# Tuning a minibinder against a LuxR family response regulator

The surface this binder covered, on a LuxR family DNA-binding response regulator, was a patchwork of helices, short strands and loops. Leucine, isoleucine and valine side chains shared it with charged residues and exposed backbone.

Target sequence: MSLTVVLAEDSPLMRDGLVGVLTRFGHRVVAAVDDAEALISAVREHGPDIAVTDVRMPPDNTDDGLRAAVALRHEYPTLPVLVLSQYIEQSYAAHLLDLGSDTGVGYLLKDRVSAVGEFVDAVAQVAAGATVIDPEVVRQLLNRRRDPLQRLTPREREVLALMAEGRTNAAIARELYVTEAAVNKHVSNILQKLDLHLDGLGHRRVLAVLTYLRA

The starting minibinder, 93 residues long, met that surface with two helices.

Starting sequence: ESDRERFRKLANRLSKRIIKLIFRLIDVLDANPDISPSRARQVIALIYRLVDKWQELYAAFVDPNYKFSDAIGAALLAEQAEFQAEADRLAAQ

Predicted structure:
Amino acid sequence: MSLTVVLAEDSPLMRDGLVGVLTRFGHRVVAAVDDAEALISAVREHGPDIAVTDVRMPPDNTDDGLRAAVALRHEYPTLPVLVLSQYIEQSYAAHLLDLGSDTGVGYLLKDRVSAVGEFVDAVAQVAAGATVIDPEVVRQLLNRRRDPLQRLTPREREVLALMAEGRTNAAIARELYVTEAAVNKHVSNILQKLDLHLDGLGHRRVLAVLTYLRA
Amino acid sequence: ESDRERFRKLANRLSKRIIKLIFRLIDVLDANPDISPSRARQVIALIYRLVDKWQELYAAFVDPNYKFSDAIGAALLAEQAEFQAEADRLAAQ
């Protein structure tokens, strides 16, 4: 079965590889783009059988691809969508699943995309209306609850790692080329996400560092 | 409408409901950091039972030779109702 595909992936090597795999298996990639706005524009222009997108893409490199997929499902309720995820945002995933009765949705972890047969099979099955989610997504969500460091953004983990080296917020700001105010905000968010509201019973910054070192 | 197409529609609908229950149960764990170990184990056990069922539905969904019948459909719907009821009990506490 030949499908038309819009692909969004910001890594040029991964993008070219996915285009090659899809083409080898008889599909036509009608657009291969590298950011969330281009994904939305390409779907509108080409009306593909399926959209395949990475979660993290420009402009914010957080979850722009996932947000674009949710927006596309809202605008095109019957559009099959496959999301390639290093990380899943549970609220967006649940919303995406609610947006159509007979249409496919898929979430694959990017680590598993190297299994070419599984990727191509997922594309075909999602386009045919299947719900395909890598069971590892559930395991990661459960591990997030048991490992509080998983609640941190990549930037917050960088900040916490530098805190654990004993650096001041000013030194962290210089290392990361950001303002000290931005670092202070990251530190506050880290302490909140690690649930270190100990009613004055402990030193919050030290406890955050100990949490990092024991992970 | 063929038995295969009837099954694929049912399986997709049930899979979406199962995944929503999984996420809801994960939210129960997140919302209750002081949950007793016994209740946490019950929630986690239900999550893994839901994952197993989801994988069964997917395997059957992709199998072109899967034999679907009204009896199988009724059993799947009854099982889904049991999952829903158990999830509702665990979430209500």
């Amino acid at each position: 079965m030949s499908l038309t595909v819009v692909l969004a992936e910001d890594s040029p090597l991964m993008r070219d590889g996915l285009v090659g795999v899809l083409t080898r298996f008889g599909h036509r990639v009608v657009a291969a783009v590298d950011d969330a706005e281009a994904l939305i524009s390409a779907v509108r222009e080409h009306g593909p059988d399926i959209a395949v997108t990475d979660v993290r893409m420009p402009p914010d490199n957080t979850d722009d691809g996932l947000r674009a997929a949710v927006a596309l499902r809202h605008e095109y309720p019957t559009l099959p969508v496959l999301v390639l995820s290093q990380y899943i945002e549970q609220s967006y995933a649940a919303h995406l699943l609610d947006l159509g009765s007979d249409t496919g949705v898929g979430y694959l972890l990017k680590d598993r995309v190297s299994a070419v047969g599984e990727f191509v099979d997922a594309v075909a099955q999602v386009a045919a209306g299947a719900t395909v989610i890598d069971p590892e997504v559930v395991r990661q969500l459960l591990n997030r609850r048991r490992d509080p460091l998983q609640r941190l953004t990549p930037r917050e983990r960088e900040v916490l790692a530098l805190m654990a080296e004993g650096r001041t917020n000013a030194a962290i700001a210089r290392e990361l080329y950001v303002t000290e105010a931005a670092v202070n905000k990251h530190v506050s968010n880290i302490l909140q996400k690690l649930d270190l509201h100990l009613d004055g019973l402990g030193h919050r910054r030290v406890l955050a560092v100990l949490t990092y070192l024991r992970a | 409408e063929s038995d295969r197409e009837r099954f694929r529609k049912l399986a997709n609908r049930l899979s979406k409901r199962i995944i929503k229950l999984i996420f809801r149960l994960i939210d129960v764990l997140d919302a209750n950091p002081d949950i007793s170990p016994s209740r946490a184990r019950q929630v986690i056990a239900l999550i893994y039972r839901l994952v197993d069922k989801w994988q069964e539905l997917y395997a059957a969904f992709v199998d072109p030779n899967y034999k679907f019948s009204d009896a199988i459909g009724a059993a799947l719907l009854a099982e889904q109702a049991e999952f829903q009821a158990e999830a509702d009990r665990l979430a209500a506490q």

Every structure and binding effect described here was a computational prediction, not a measurement. Each variant put one mutation into the incumbent, the best design so far, and was compared with it.

## 1. Lysine in place of Phe61

The binder bearing lysine in place of Phe61 was predicted to underperform the incumbent. On the binder's second helix, the phenylalanine had rested against the target's Ala130. The variant could not be placed reliably on the target, but a charged side chain was plausibly a poor partner for that small nonpolar residue.

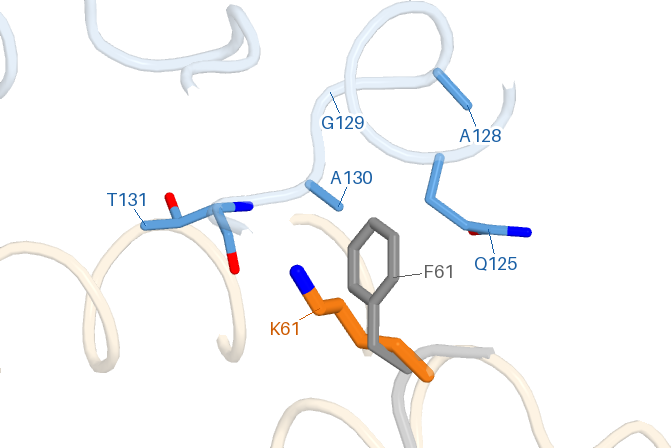
Lysine (orange) in place of Phe61 (gray), overlaid on the earlier pose, with target residues including Ala128, Gly129 and Ala130 in blue. The close-ups each come from a single predicted structure, whose polar contacts are dashed; only those that persist from model to model count as bonds in the text.

## 2. Glutamine in place of Phe23

With glutamine in place of Phe23, binding was expected to decrease. This first-helix ring had nestled against the target's Gln90, Ala93, Ala94, Leu97 and Leu141. No trustworthy arrangement emerged for the variant, though a polar amide probably could not stand in for the ring on such a greasy patch.

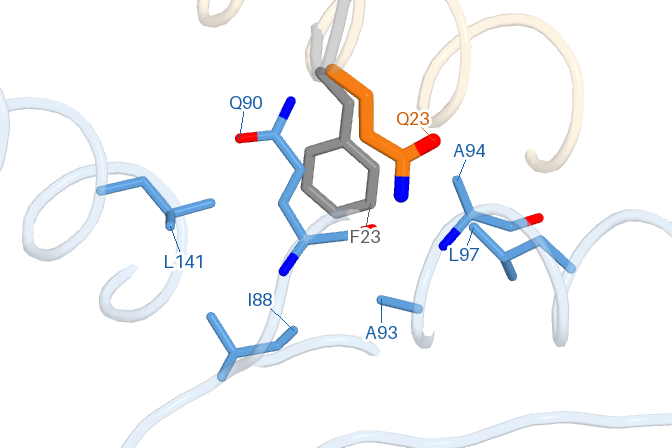
Glutamine in place of Phe23, overlaid on the earlier pose near target Gln90, Ala93, Leu97 and Leu141.

## 3. Tryptophan in place of Ile19

Tryptophan in place of Ile19, set against the incumbent, gave the variant a large advantage in predicted binding. From the first helix, isoleucine had touched the target's Leu97 and Ile133, whereas tryptophan lay against Ile133 and Val138. Its broad ring likely covered this hydrophobic surface more fully.

Nearby contacts shifted too. The binder's Asn12 and Trp54 gained hydrogen bonds to the target backbone and Phe23 reached target Ile133, while the binder's Ile22, Trp54 and Gln55 lost some packing. The mutation was carried forward.

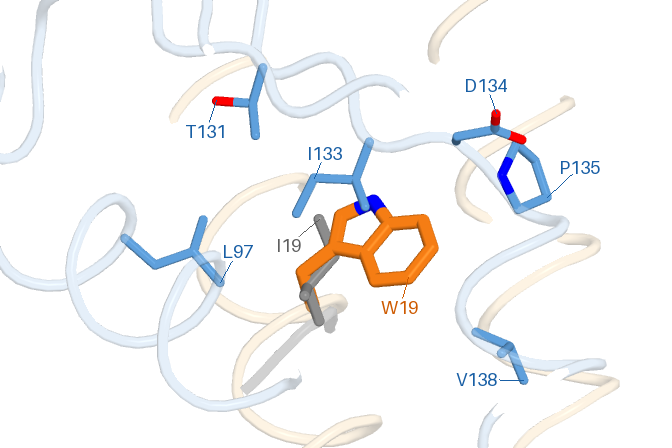
Tryptophan in place of Ile19, with target Leu97, Ile133 and Val138.

## 4. Tryptophan in place of Arg13

The modeled complex suggested that tryptophan in place of Arg13 left binding about the same. The first-helix arginine had only grazed the target's Asp102, and tryptophan found no lasting partner, so its bulk apparently went unused. Arg13 stayed.

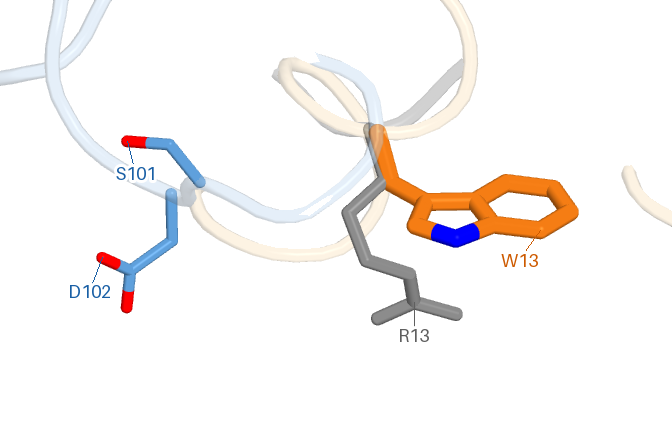
Tryptophan in place of Arg13, near target Ser101 and Asp102.

## 5. Lysine in place of Val62

The binder carrying lysine in place of Val62 outperformed the incumbent in the predictions. Valine, on the second helix, had leaned on the target's Gln125. Lysine kept that contact and added a salt bridge to target Asp121, suggesting that a long side chain with a positive tip suited this spot. This variant became the incumbent.

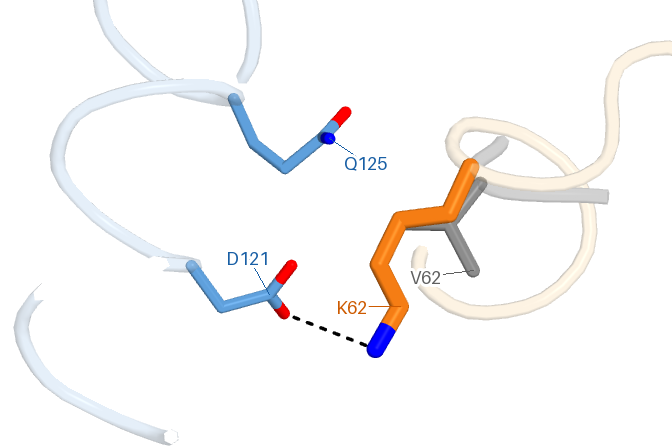
Lysine in place of Val62, with target Asp121 and Gln125.

## 6. Tryptophan in place of Tyr48

With tryptophan in place of Tyr48, binding was expected to stay level. The second-helix tyrosine already covered the target's Val138 and Leu142. Tryptophan did likewise and also reached target Arg139, to no evident benefit. Either aromatic ring seemed sufficient, and tyrosine was retained.

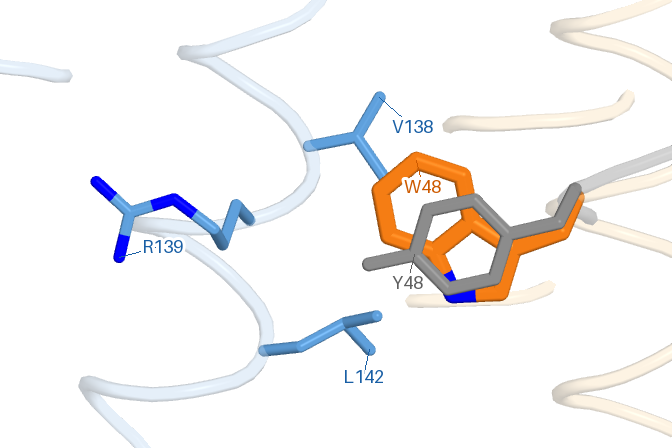
Tryptophan in place of Tyr48, beside target Val138, Arg139 and Leu142.

## 7. Serine in place of Asp30

Serine in place of Asp30 versus the incumbent was a predicted tie. The first-helix aspartate had formed a salt bridge with the target's Arg145, while serine made no consistent contact. That bridge apparently contributed little, as often happens when water competes for the charges. The mutation was not kept.

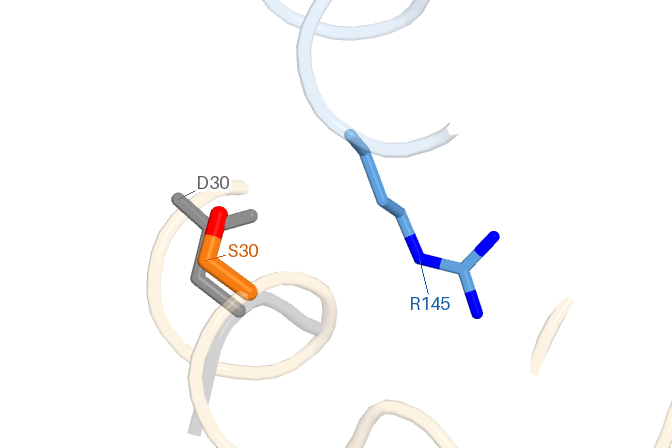
Serine in place of Asp30, near target Arg145.

## 8. Leucine in place of Tyr48

Modeling suggested that leucine in place of Tyr48 loosened binding. Leucine did not maintain tyrosine's contacts with the target's Val138 and Leu142. Since tryptophan had been tolerated, the position seemed to need the reach of an aromatic ring as well as hydrophobicity.

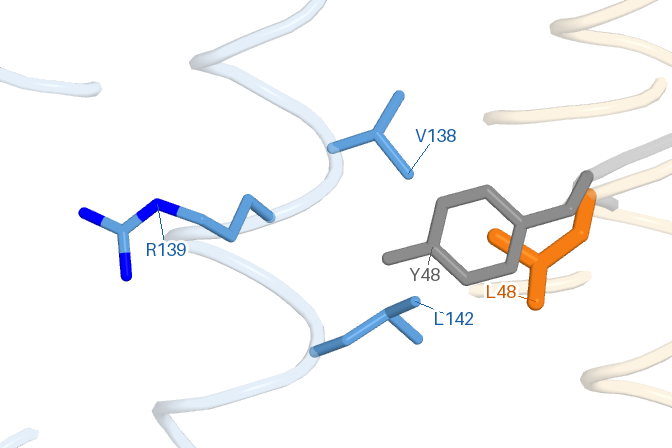
Leucine in place of Tyr48, with target Val138, Arg139 and Leu142.

## 9. Aspartate in place of Trp19

The binder bearing aspartate in place of Trp19 was predicted to fall far short of the incumbent. In that design, tryptophan lay across the target's Leu97, Ile133 and Val138. Aspartate instead touched the target's Tyr107, Thr131 and Ile133, hydrogen bonding to the tyrosine. The binder's Lys16 gained contacts, but its Asn12 and Ser15 lost their hold on target Thr131. Removing the large ring and setting a charge beside nonpolar residues probably cost much more than the new contacts repaid.

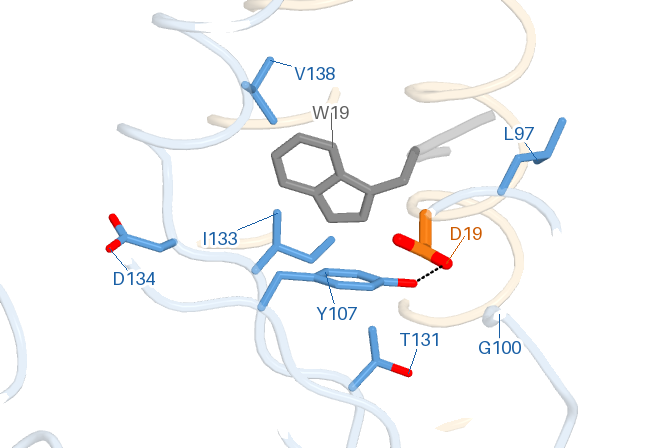
Aspartate in place of Trp19, among target Leu97, Tyr107, Thr131, Ile133 and Val138.

## 10. Threonine in place of Lys62

With threonine in place of Lys62, binding was expected to weaken. Threonine still met the target's Gln125, but the salt bridge to target Asp121 was gone. This echoed the comparison with valine and pointed to the charge pair as lysine's contribution.

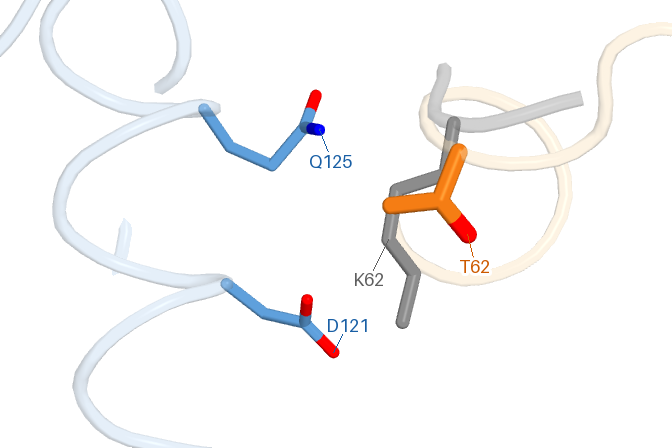
Threonine in place of Lys62, beside target Asp121 and Gln125.

## 11. Leucine in place of Asp27

Leucine in place of Asp27 drew even with the incumbent in computed binding. On the first helix, a hydrogen bond to the target's Gln90 gave way to packing against the same residue. The two interactions appeared to be of similar worth, and Asp27 remained.

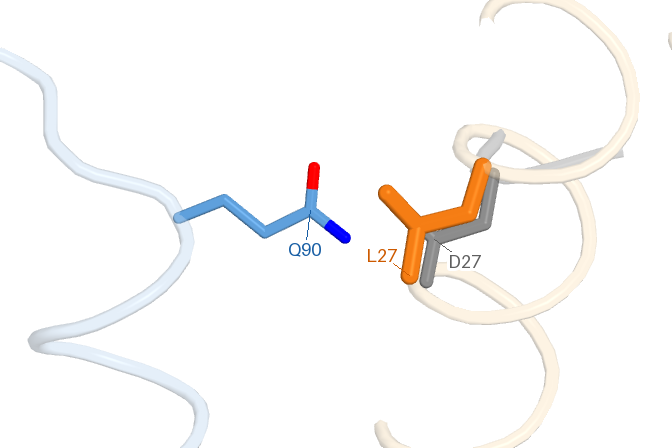
Leucine in place of Asp27, next to target Gln90.

## 12. Glutamate in place of Asn32

The modeled complex indicated that glutamate in place of Asn32 did not appreciably change binding. From this binder loop, both side chains merely brushed the target's Arg145, and the added negative charge formed no salt bridge. The incumbent stood.

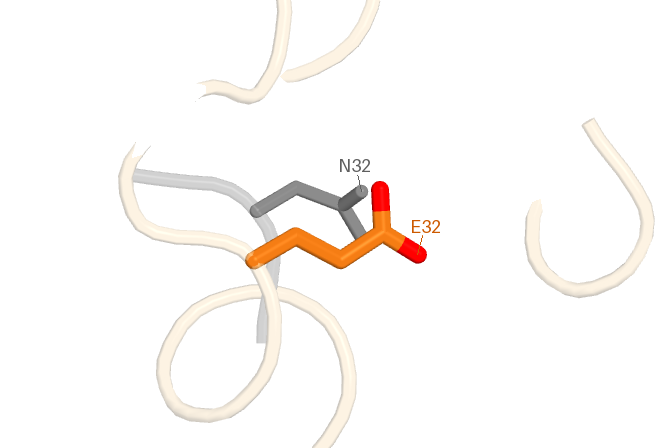
Glutamate in place of Asn32, with no target residue near enough to draw.

## 13. Asparagine in place of Tyr58

The binder with asparagine in place of Tyr58 underperformed the incumbent in the predictions. This second-helix tyrosine had done two jobs, hydrogen bonding to the target's Asp121 and lying against its Gln125 and Val132. Asparagine kept only a faint contact with Gln125 and was presumably too short for either job.

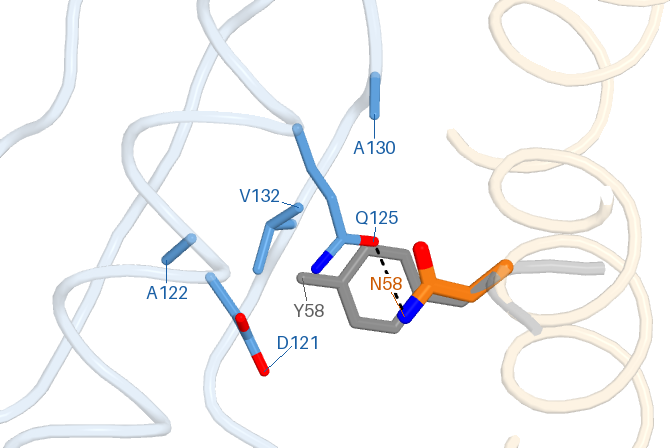
Asparagine in place of Tyr58, with target Asp121, Gln125 and Val132.

## 14. Lysine in place of Gln55

With lysine in place of Gln55, binding was expected to hold steady. The second-helix glutamine had skimmed the target's Pro135, and lysine settled more closely against it. Proline offered no partner for the charge, which may be why this counted for little. Gln55 was kept.

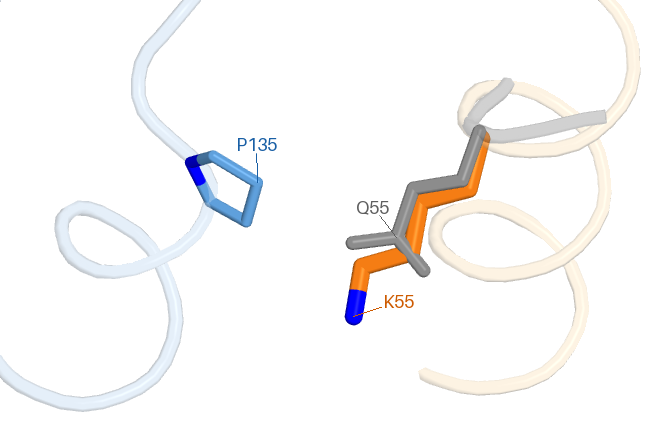
Lysine in place of Gln55, beside target Pro135.

## 15. Methionine in place of Ile22

Methionine in place of Ile22 left the predicted advantage with the incumbent. Both side chains made only glancing contact with the target's Val138 from the first helix, so the contacts did not explain the result.

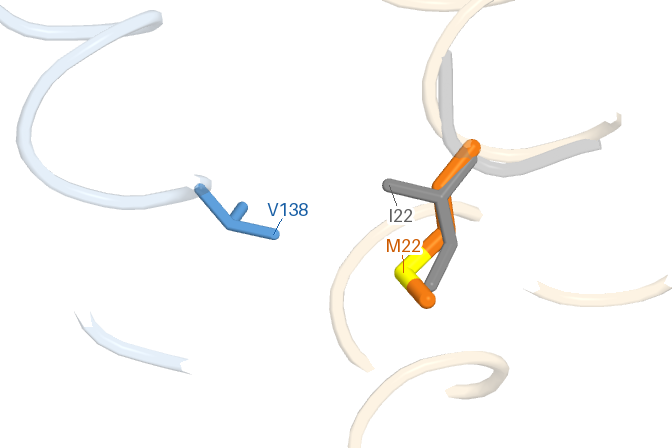
Methionine in place of Ile22, near target Val138.

## 16. Arginine in place of Tyr58

The model suggested that arginine in place of Tyr58 loosened binding. Arginine made a salt bridge with the target's Asp121 and still touched its Val132. However, tyrosine's packing against target Gln125 disappeared, and the binder's Ser15 lost contact with target Thr131. Together with the asparagine variant, this implied that the ring supplied a fit that polar side chains did not reproduce.

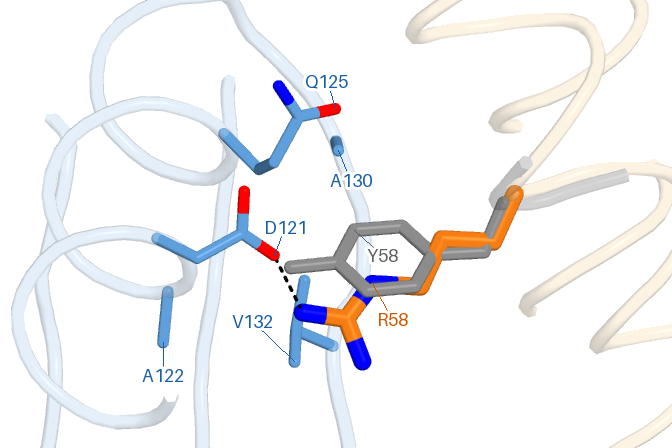
Arginine in place of Tyr58, with target Asp121, Gln125 and Val132.

## 17. Tyrosine in place of Ile47

The binder bearing tyrosine in place of Ile47 was predicted to perform far worse than the incumbent. The second-helix isoleucine had scarcely reached the target's Val138 and Leu142. Tyrosine pressed against both, but the binder's neighboring Tyr48 lost them. Meanwhile, binder Ile22 gained contact with target Val138, and binder Phe23 lost target Val137. The extra bulk seemingly disrupted packing that was already working.

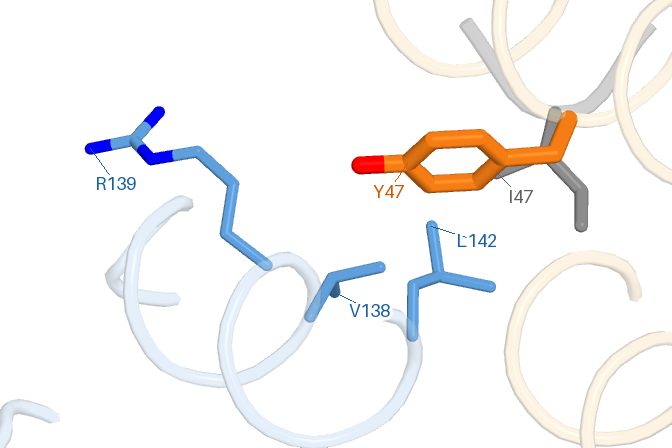
Tyrosine in place of Ile47, beside target Val138, Arg139 and Leu142.

## 18. Valine in place of Leu29

With valine in place of Leu29, binding was expected to remain about level. Both first-helix side chains lay against the target's Arg145. The variant added a backbone hydrogen bond to that arginine, while binder Phe23 lost contact with target Val137. These changes were perhaps minor or offsetting, and Leu29 stayed.

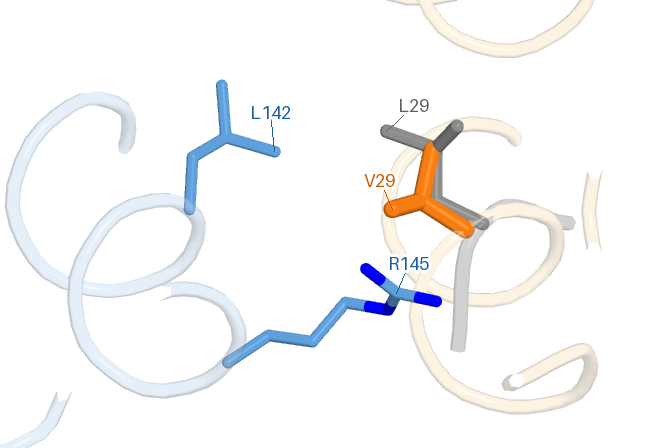
Valine in place of Leu29, near target Leu142 and Arg145.

## The final design

The best design overall was variant 5, carrying tryptophan in place of Ile19 and lysine in place of Val62. Its predicted binding was far better than that of the start, and its interface was modeled with confidence.

Final sequence: ESDRERFRKLANRLSKRIWKLIFRLIDVLDANPDISPSRARQVIALIYRLVDKWQELYAAFKDPNYKFSDAIGAALLAEQAEFQAEADRLAAQ

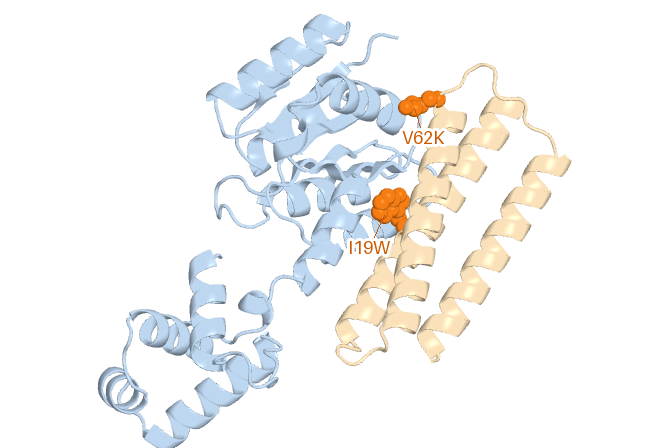
The final complex, with the target in pale blue, the binder in pale orange and the side chains that differ from the start as orange spheres.

## What this target wanted from a binder

The predictions favored an aromatic core on the binder's first helix, with tryptophan at position 19 and phenylalanine at 23 together covering the target's Leu97, Ile133, Val138 and Leu141. On the second helix, they favored tyrosine or tryptophan at 48 against target Val138 and Leu142, tyrosine at 58 against target Gln125 and Val132, and phenylalanine at 61 beside target Ala130. Lysine was preferred at 62, within reach of target Asp121.

The mutations tried at binder positions 13, 27, 29, 30, 32 and 55 made little predicted difference. The changes to avoid were polar or charged replacements for the rings at 19, 23, 58 and 61, leucine at 48, methionine at 22 and a bulky tyrosine at 47. A salt bridge was no guarantee of better computed binding: it was favored at 62, where the existing packing survived, but not at 58, where it came at the cost of a ring.